The starting design is a 69-residue helical minibinder directed at a histone deacetylase from Actinomycetes.

Target sequence: MRVWYAAYGSNLSRHRFLTYLQGGTASGARRTQTGARDPQPPTGDRPVHLPGRLHFGWESVTWGGGIAFYVPGEDPRGVAARAYLLTAEQFLDVAAQEMHREPRGRLDLSRVLAEGYDVAGPGRYETIHRVGTIEDLPVLTFTAEDVDALGSRAPTAPYLRTIAEGLRESHGMSPEAVVDYLRATPVVEEAWSREELLECLGAAV

Starting binder sequence: MTKIERYAALFYELKSRVDKGDDLVDKEFIIMSGKYLINLFKKYPELITTKEDKQAFKDIKKLYKKWKQ

In silico complex, binder last:
């Protein structure tokens, strides 16, 4: 069985995402990923929009700030994501790495496929959502059960540049469009003026 | 399983993994997971219904306080 994994954070960057399949350490990353049992690259890669919004919270040691969490909601194009076509086994192995679980854990897709979501565990990325359908295959992602409990924390420049790289790769978004998209989230708007964020993302050109 | 039982299970599992020397679990992840759980319990106090729930909440706070140092 195949599924679309919708990435909305640092896994928007394809080369970073591939370490979750192949194992290893992405350029500039501190953490080594174990990889998936099947290390083959995705068989599909396309832009998608998810209904809802982003929240930036938690406190990532890797990034030095807040990281992205998907919040389902009514805005049908609220979240710009990148959908990778994976086997169900690959998706579960990717999810397990984000959950800090062993790859051969007891995760399965039966509940999320039947009910549209599954609170698979109590951790920060342990709620799985069905957020759409592409070519008769489900579009799945994972997030926290309740983002308010994560707290709000502004993301740092390295994290935002990684997201911007992925949005350019998948959606062809200009720096101006990425800035407006990211600043739609209040904690980003408060921490990053439009000019500051443009300079942060545009200077990387 | 209730929400609070599921949330408390994270801490018991993380504690068990640390006690066994699991290198995949670091202190920063545990600290932030504890903060998340304490915030959830504070936001939804109606989910703390049994003696076991109350004890779990006390244990999470105590463990978080110890590891935060």
């Amino acid at each position: 069985m195949r599924v679309w994994y919708a990435a909305y954070g640092s896994n928007l960057s394809r080369h970073r995402f591939l370490t979750y399949l192949q194992g290893g350490t992405a350029s500039g990353a501190r953490r080594t990923q174990t990889g998936a049992r099947d290390p083959q690259p995705p068989t599909g890669d396309r832009p998608v929009h998810l209904p809802g919004r982003l929240h930036f919270g938690w406190e990532s040691v890797t990034w030095g700030g807040g990281i992205a969490f998907y919040v389902p909601g009514e805005d049908p194009r609220g979240v710009a994501a990148r959908a990778y076509l994976l086997t169900a086994e690959q998706f579960l192995d990717v999810a397990a790495q984000e959950m800090h679980r062993e790859p051969r854990g007891r995760l399965d897709l039966s509940r999320v496929l039947a009910e549209g979501y599954d609170v698979a565990g109590p951790g920060r990325y342990e709620t799985i959502h069905r957020v759409g359908t592409i070519e008769d295959l489900p579009v799945l992602t994972f997030t926290a059960e309740d983002v308010d409990a994560l707290g709000s924390r502004a993301p740092t420049a390295p994290y935002l540049r990684t997201i911007a790289e992925g949005l350019r790769e998948s959606h062809g978004m200009s720096p101006e469009a990425v800035v407006d998209y990211l600043r739609a989230t209040p904690v980003v708007e408060e921490a990053w003026s439009r000019e500051e964020l443009l300079e942060c993302l545009g200077a990387a050109v | 399983m209730t929400k609070i039982e599921r949330y408390a299970a994270l801490f018991y599992e993380l504690k068990s993994r640390v006690d066994k020397g699991d290198d995949l679990v670091d202190k920063e992840f545990i600290i932030m997971s504890g903060k998340y759980l304490i915030n959830l319990f504070k936001k939804y106090p109606e989910l703390i219904t049994t003696k076991e729930d109350k004890q779990a909440f006390k244990d999470i706070k105590k463990l978080y306080k110890k590891w935060k140092q």

All structures and binding outcomes described here are computed predictions, not measurements.

On the binder's first helix, K3 and Y7 engage target E145, R6 rests on target V119, Y7 and L10 cover target P122, and R17 hydrogen-bonds to the backbone of target H100. In the connecting loop, D26 pairs with target R31. The second helix sets E28, F29 and M32 against the target surface around W58, and Y36, N39 and L40 against that around A149, while K43 and the following Y44 reach target D146. Each mutant is compared with the template, the best design up to that point.

## Mutant 1: R6K

With R6K, the binder is predicted to bind about as tightly as before. Arginine lies against target V119, whereas lysine only grazes V119 and P122. The charge is conserved, and the lost packing appears to matter little. The template keeps R6.

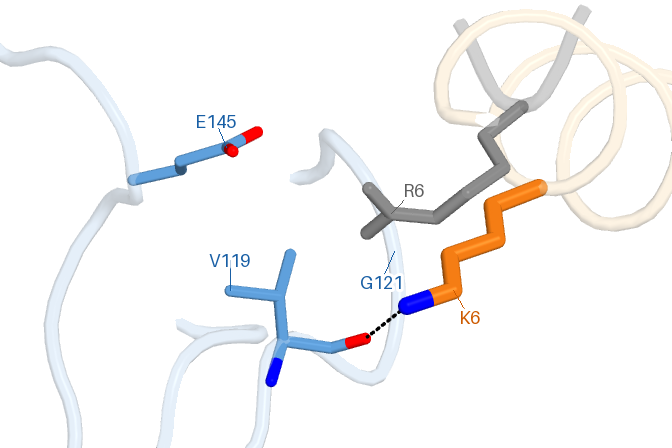
R6K near target V119, G121 and E145, with the old side chain gray, the new one orange and target residues blue. Throughout, dashed lines are the polar contacts of just the one model drawn; the description keeps to bonds found in a majority of the models.

## Mutant 2: F29S

Given F29S, binding is expected to diminish. F29 nestles against target W58, H100 and R124, and the mutant cannot be placed reliably on the target. Serine is probably too small and polar to replace the ring.

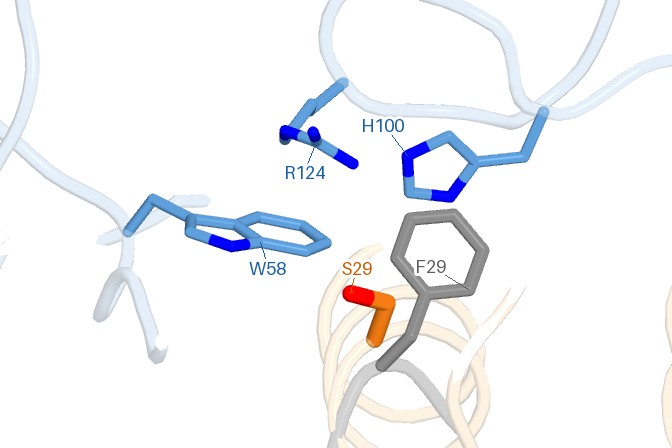
F29S beside target W58, H100 and R124.

## Mutant 3: R17E+F29S+N39G

The R17E+F29S+N39G change seems to hurt predicted binding. Besides the F29 ring, it removes side chains that hydrogen-bond to the target backbone at H100 and A149. No dependable arrangement emerges, and since F29S is unfavorable alone, the cost of the other edits is unknown.

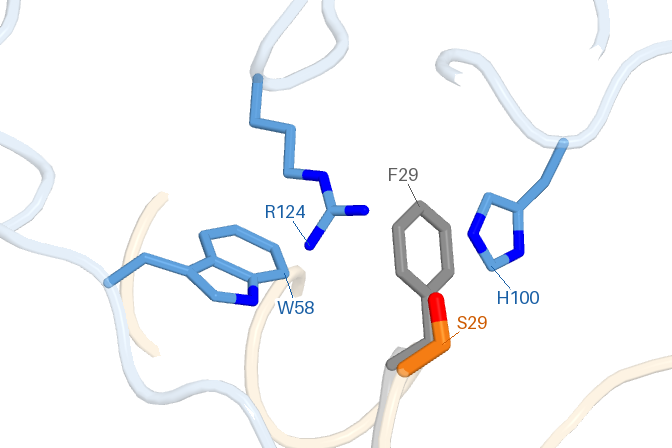
F29S with target W58, H100 and R124, the mutant superposed on the template's pose.

## Mutant 4: D26N

With D26N, the modelled binder holds the target less tightly. Asparagine keeps the shape of aspartate but lacks the charge for the loop's salt bridge to target R31. That loss is a plausible cause, although the mutant's placement is uncertain.

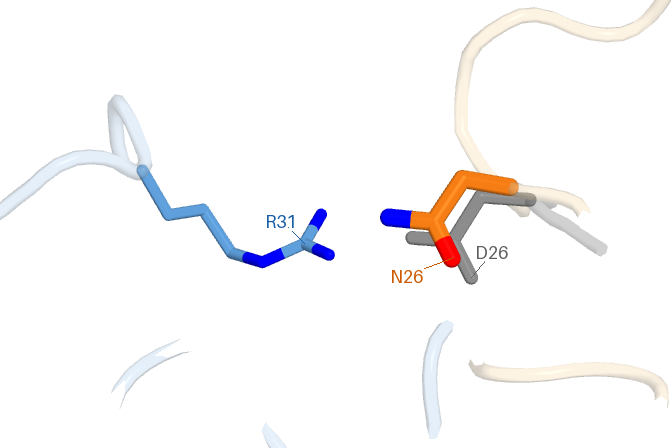
D26N and target R31, the mutant superposed on the template's pose.

## Mutant 5: D23K+E28L

Given D23K+E28L, binding is expected to improve, and this mutant becomes the template. Loop position 23 makes no lasting target contact with either side chain. Position 28 still meets target V61, a nonpolar neighbor that should suit leucine better than glutamate. Binder L24 also gains a backbone hydrogen bond to target H100 and contact with E102. Neither edit is tested alone.

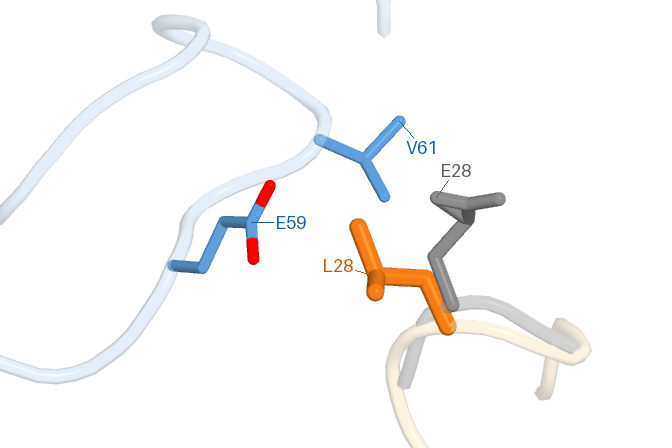
E28L beside target E59 and V61.

## Mutant 6: D26L+M32W+K43F

The D26L+M32W+K43F change seems to hurt predicted binding badly. In the template, D26 only brushes target V61, M32 lies on W58 and E59, and K43 forms salt bridges with D146 and D148. Phenylalanine cannot make those bridges and tryptophan may crowd its site, but no reliable complex is available to confirm either explanation.

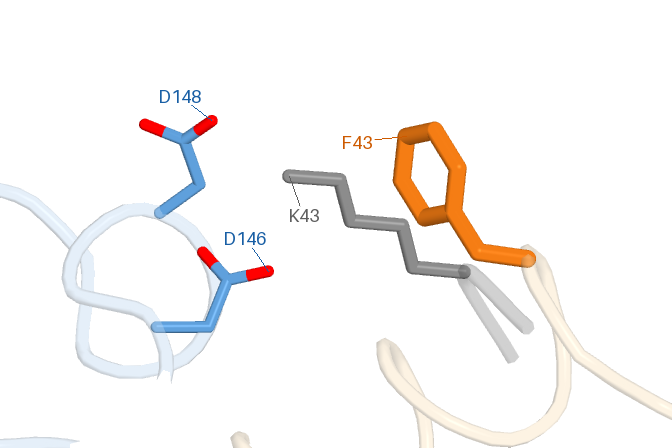
K43F with target D146 and D148, the mutant superposed on the template's pose.

## Mutant 7: L28A+F29V+L37F

With L28A+F29V+L37F, the binder is predicted to bind far less tightly. Two edits shrink the side chains covering target V61, W58, H100 and R124, while the third enlarges one touching target P122. The mutant finds no clear position, perhaps through lost packing, crowding or both.

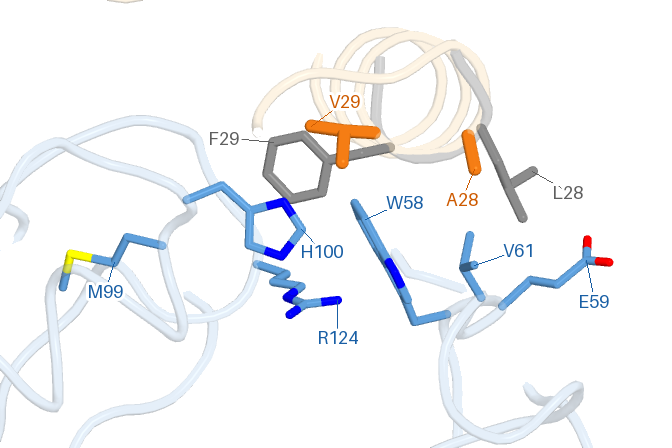
F29V and L28A near target W58, V61, H100 and R124, the mutant superposed on the template's pose.

## Mutant 8: M32D

Given M32D, binding is expected to fall sharply. Methionine stretches across target W58 and E59, so aspartate would bring a negative charge beside an aromatic ring and another acid. Repulsion and the cost of burying charge are likely reasons, though the new contacts are unresolved.

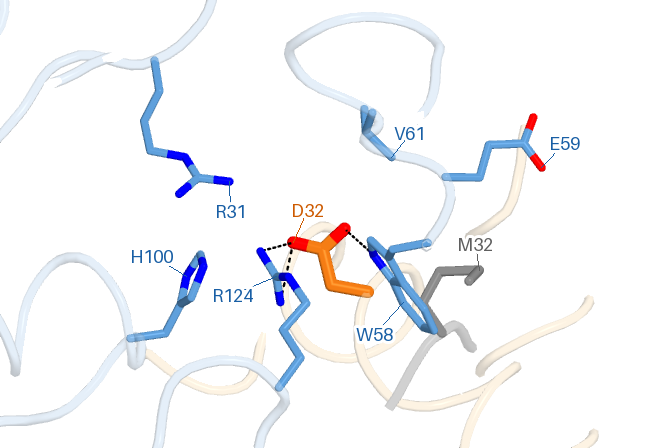
M32D with target residues including W58, E59 and V61.

## Mutant 9: F29M

The F29M change seems to hurt modelled binding severely. Although methionine is hydrophobic, the mutant has no well-defined fit against target W58, H100 and R124. Together with the serine result, this suggests that the site needs a broad, flat ring.

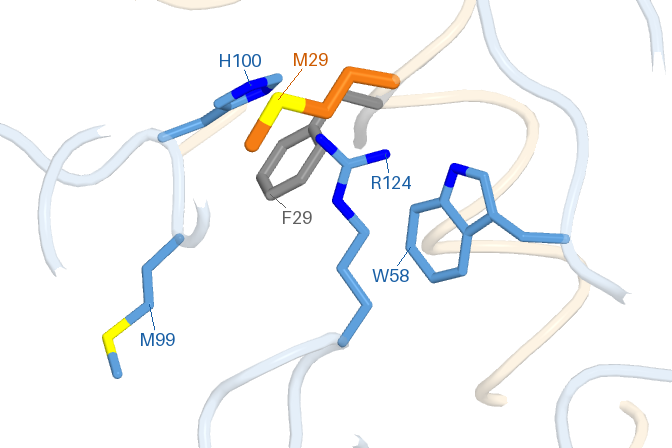
F29M beside target W58, M99, H100 and R124.

## Mutant 10: R17Q+L24E

With R17Q+L24E, the computed binding is much weaker. In the template, R17 and the backbone of L24 both hydrogen-bond to target H100, and the leucine leans on target E102. A glutamate there could be repelled, but the complex is uncertain and the two edits are not separated.

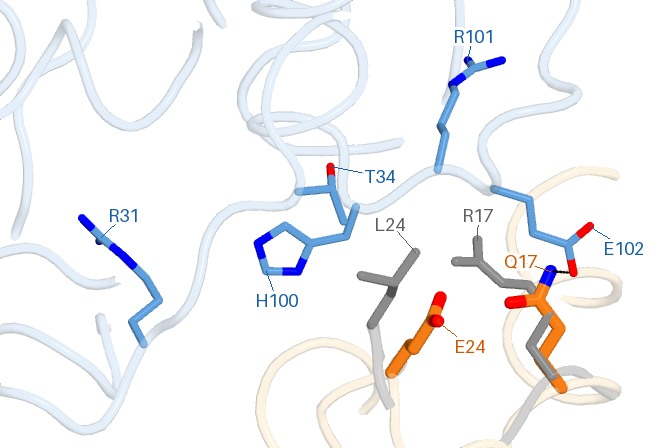
L24E and R17Q near target R31, H100, R101 and E102.

## Mutant 11: Y7H+L10D

Given Y7H+L10D, weaker binding is expected. Both original residues cover target G121 and P122, and Y7 also hydrogen-bonds to target E145. The mutant's orientation is unclear, but a smaller ring and a charged side chain probably cover this glycine and proline surface poorly.

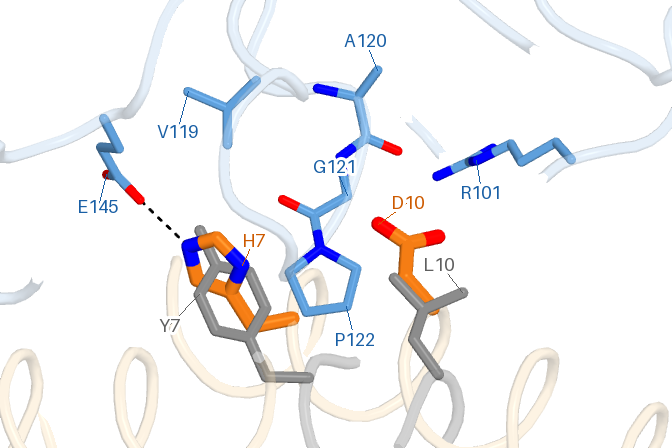
Y7H and L10D near target G121, P122 and E145.

## Mutant 12: S33T

The S33T change seems to help predicted binding and is carried into the template. On the second helix, serine just reaches target W58, while threonine lightly touches both W58 and G123. Its added methyl group may fill a small gap, although such faint contacts explain the gain only partly.

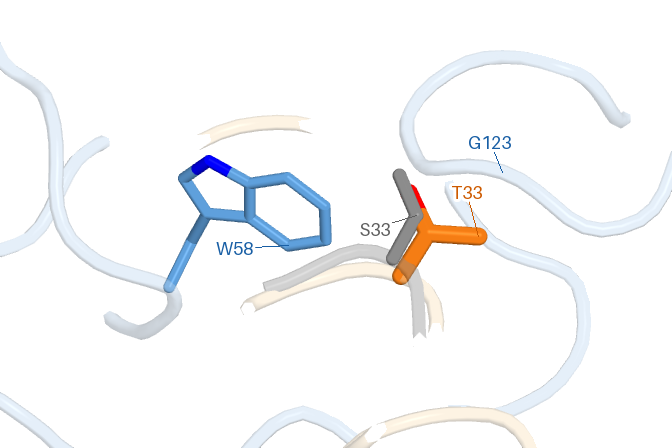
S33T beside target W58 and G123.

## Mutant 13: R6K+M32N+T33A

With R6K+M32N+T33A, the binder is predicted to hold the target far less tightly. In this template R6 forms a salt bridge with target E145, and M32 and T33 both border target W58. Shortening those two together may leave W58 poorly covered, but the mutant lacks a trustworthy placement and no single edit can be blamed.

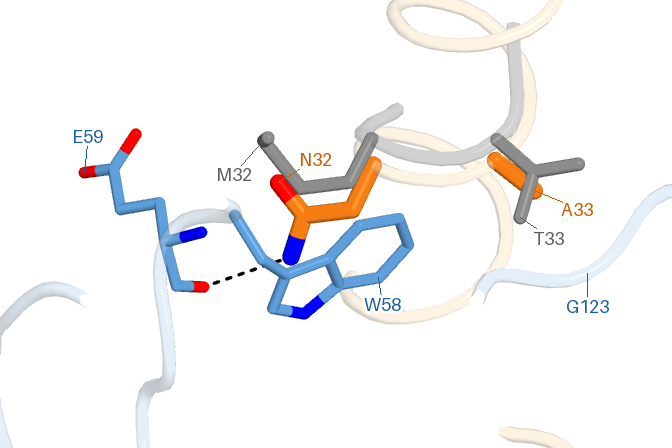
M32N and T33A with target W58, E59 and G123.

## Mutant 14: L24E+M32Q

Given L24E+M32Q, binding is expected to decline. Q32 keeps methionine's contacts with target W58 and E59 and adds hydrogen bonds to both. Residue 24, however, leaves target H100, R101 and E102 for R31, and binder R6 and D26 lose their salt bridges. These shifts may outweigh the new bonds.

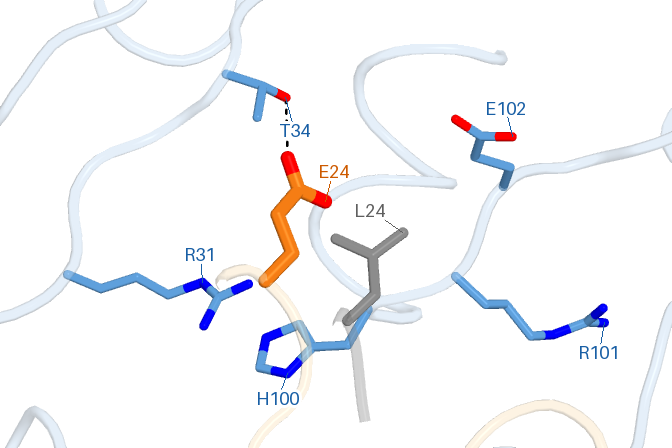
L24E near target R31, H100, R101 and E102.

## Mutant 15: L10Y+R17Q+Y44W

The L10Y+R17Q+Y44W change seems to help predicted binding greatly, and all three edits enter the template. Position 10 shifts from target G121 and P122 to P122 and G123. W44 lies against target E145, whereas tyrosine only skimmed D146. Q17 gives up the hydrogen bond to target H100 but removes a positive charge close to target R101. Larger rings and reduced repulsion may together outweigh the salt bridges lost by binder R6, E13 and D26.

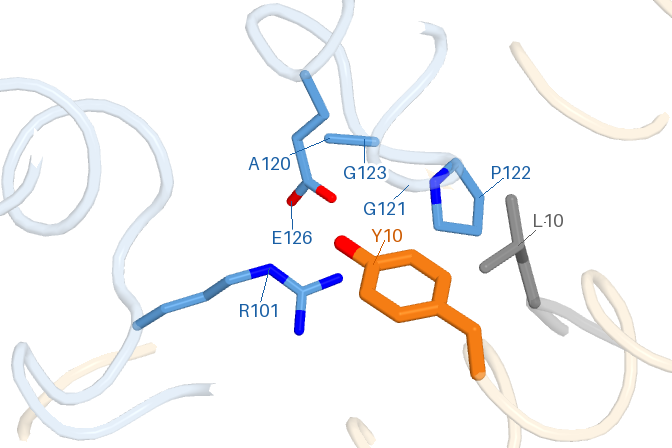
L10Y with target residues including G121, P122 and G123.

## Mutant 16: M32N

With M32N, the modelled binder binds about as tightly, so the template retains methionine. Asparagine still touches target W58 and hydrogen-bonds to the backbone of E59, while binder Y10 gains contact with target R101. A neutral polar residue thus seems tolerable in this background, suggesting that charge contributes to aspartate's penalty.

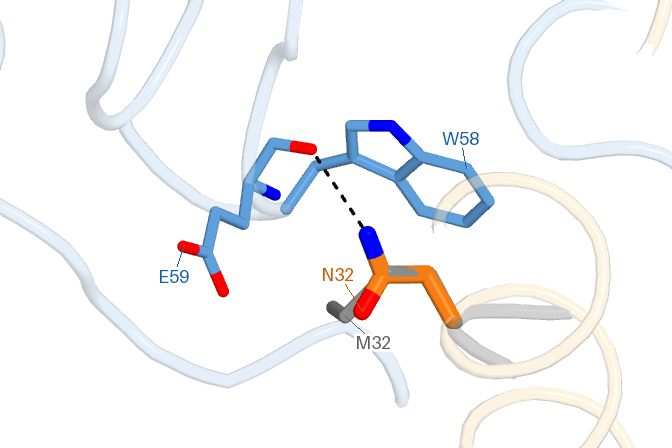
M32N beside target W58 and E59.

## The resulting design

The best design carries L10Y+R17Q+D23K+E28L+S33T+Y44W and ranks far above the start, with a confidently predicted interface.

Final binder sequence: MTKIERYAAYFYELKSQVDKGDKLVDKLFIIMTGKYLINLFKKWPELITTKEDKQAFKDIKKLYKKWKQ

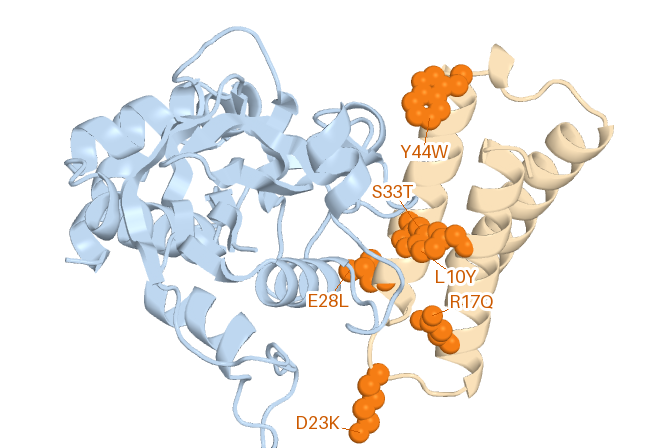
The final complex, with the target pale blue, the binder pale orange and side chains that differ from the start as orange spheres.

The predictions favor a binder centered on target W58, with phenylalanine at position 29, threonine at 33 and an uncharged residue, such as methionine, at 32. Single edits support each of these choices. Combined edits favor leucine at 28 against target V61, leucine at 24 against H100 and E102, tyrosines at 7 and 10 over P122, and tryptophan at 44 against E145, accompanied by a neutral residue at 17. The best design also retains Y36, N39 and L40 around target A149, with K3 facing target E145 and K43 facing D146 and D148.

The predictions disfavor replacing the ring at 29 and introducing an acid at 32 or, on evidence from combined edits, at 10 or 24. Removing the charge at 26 is also unfavorable in the starting design, although its salt bridge is absent from the final complex.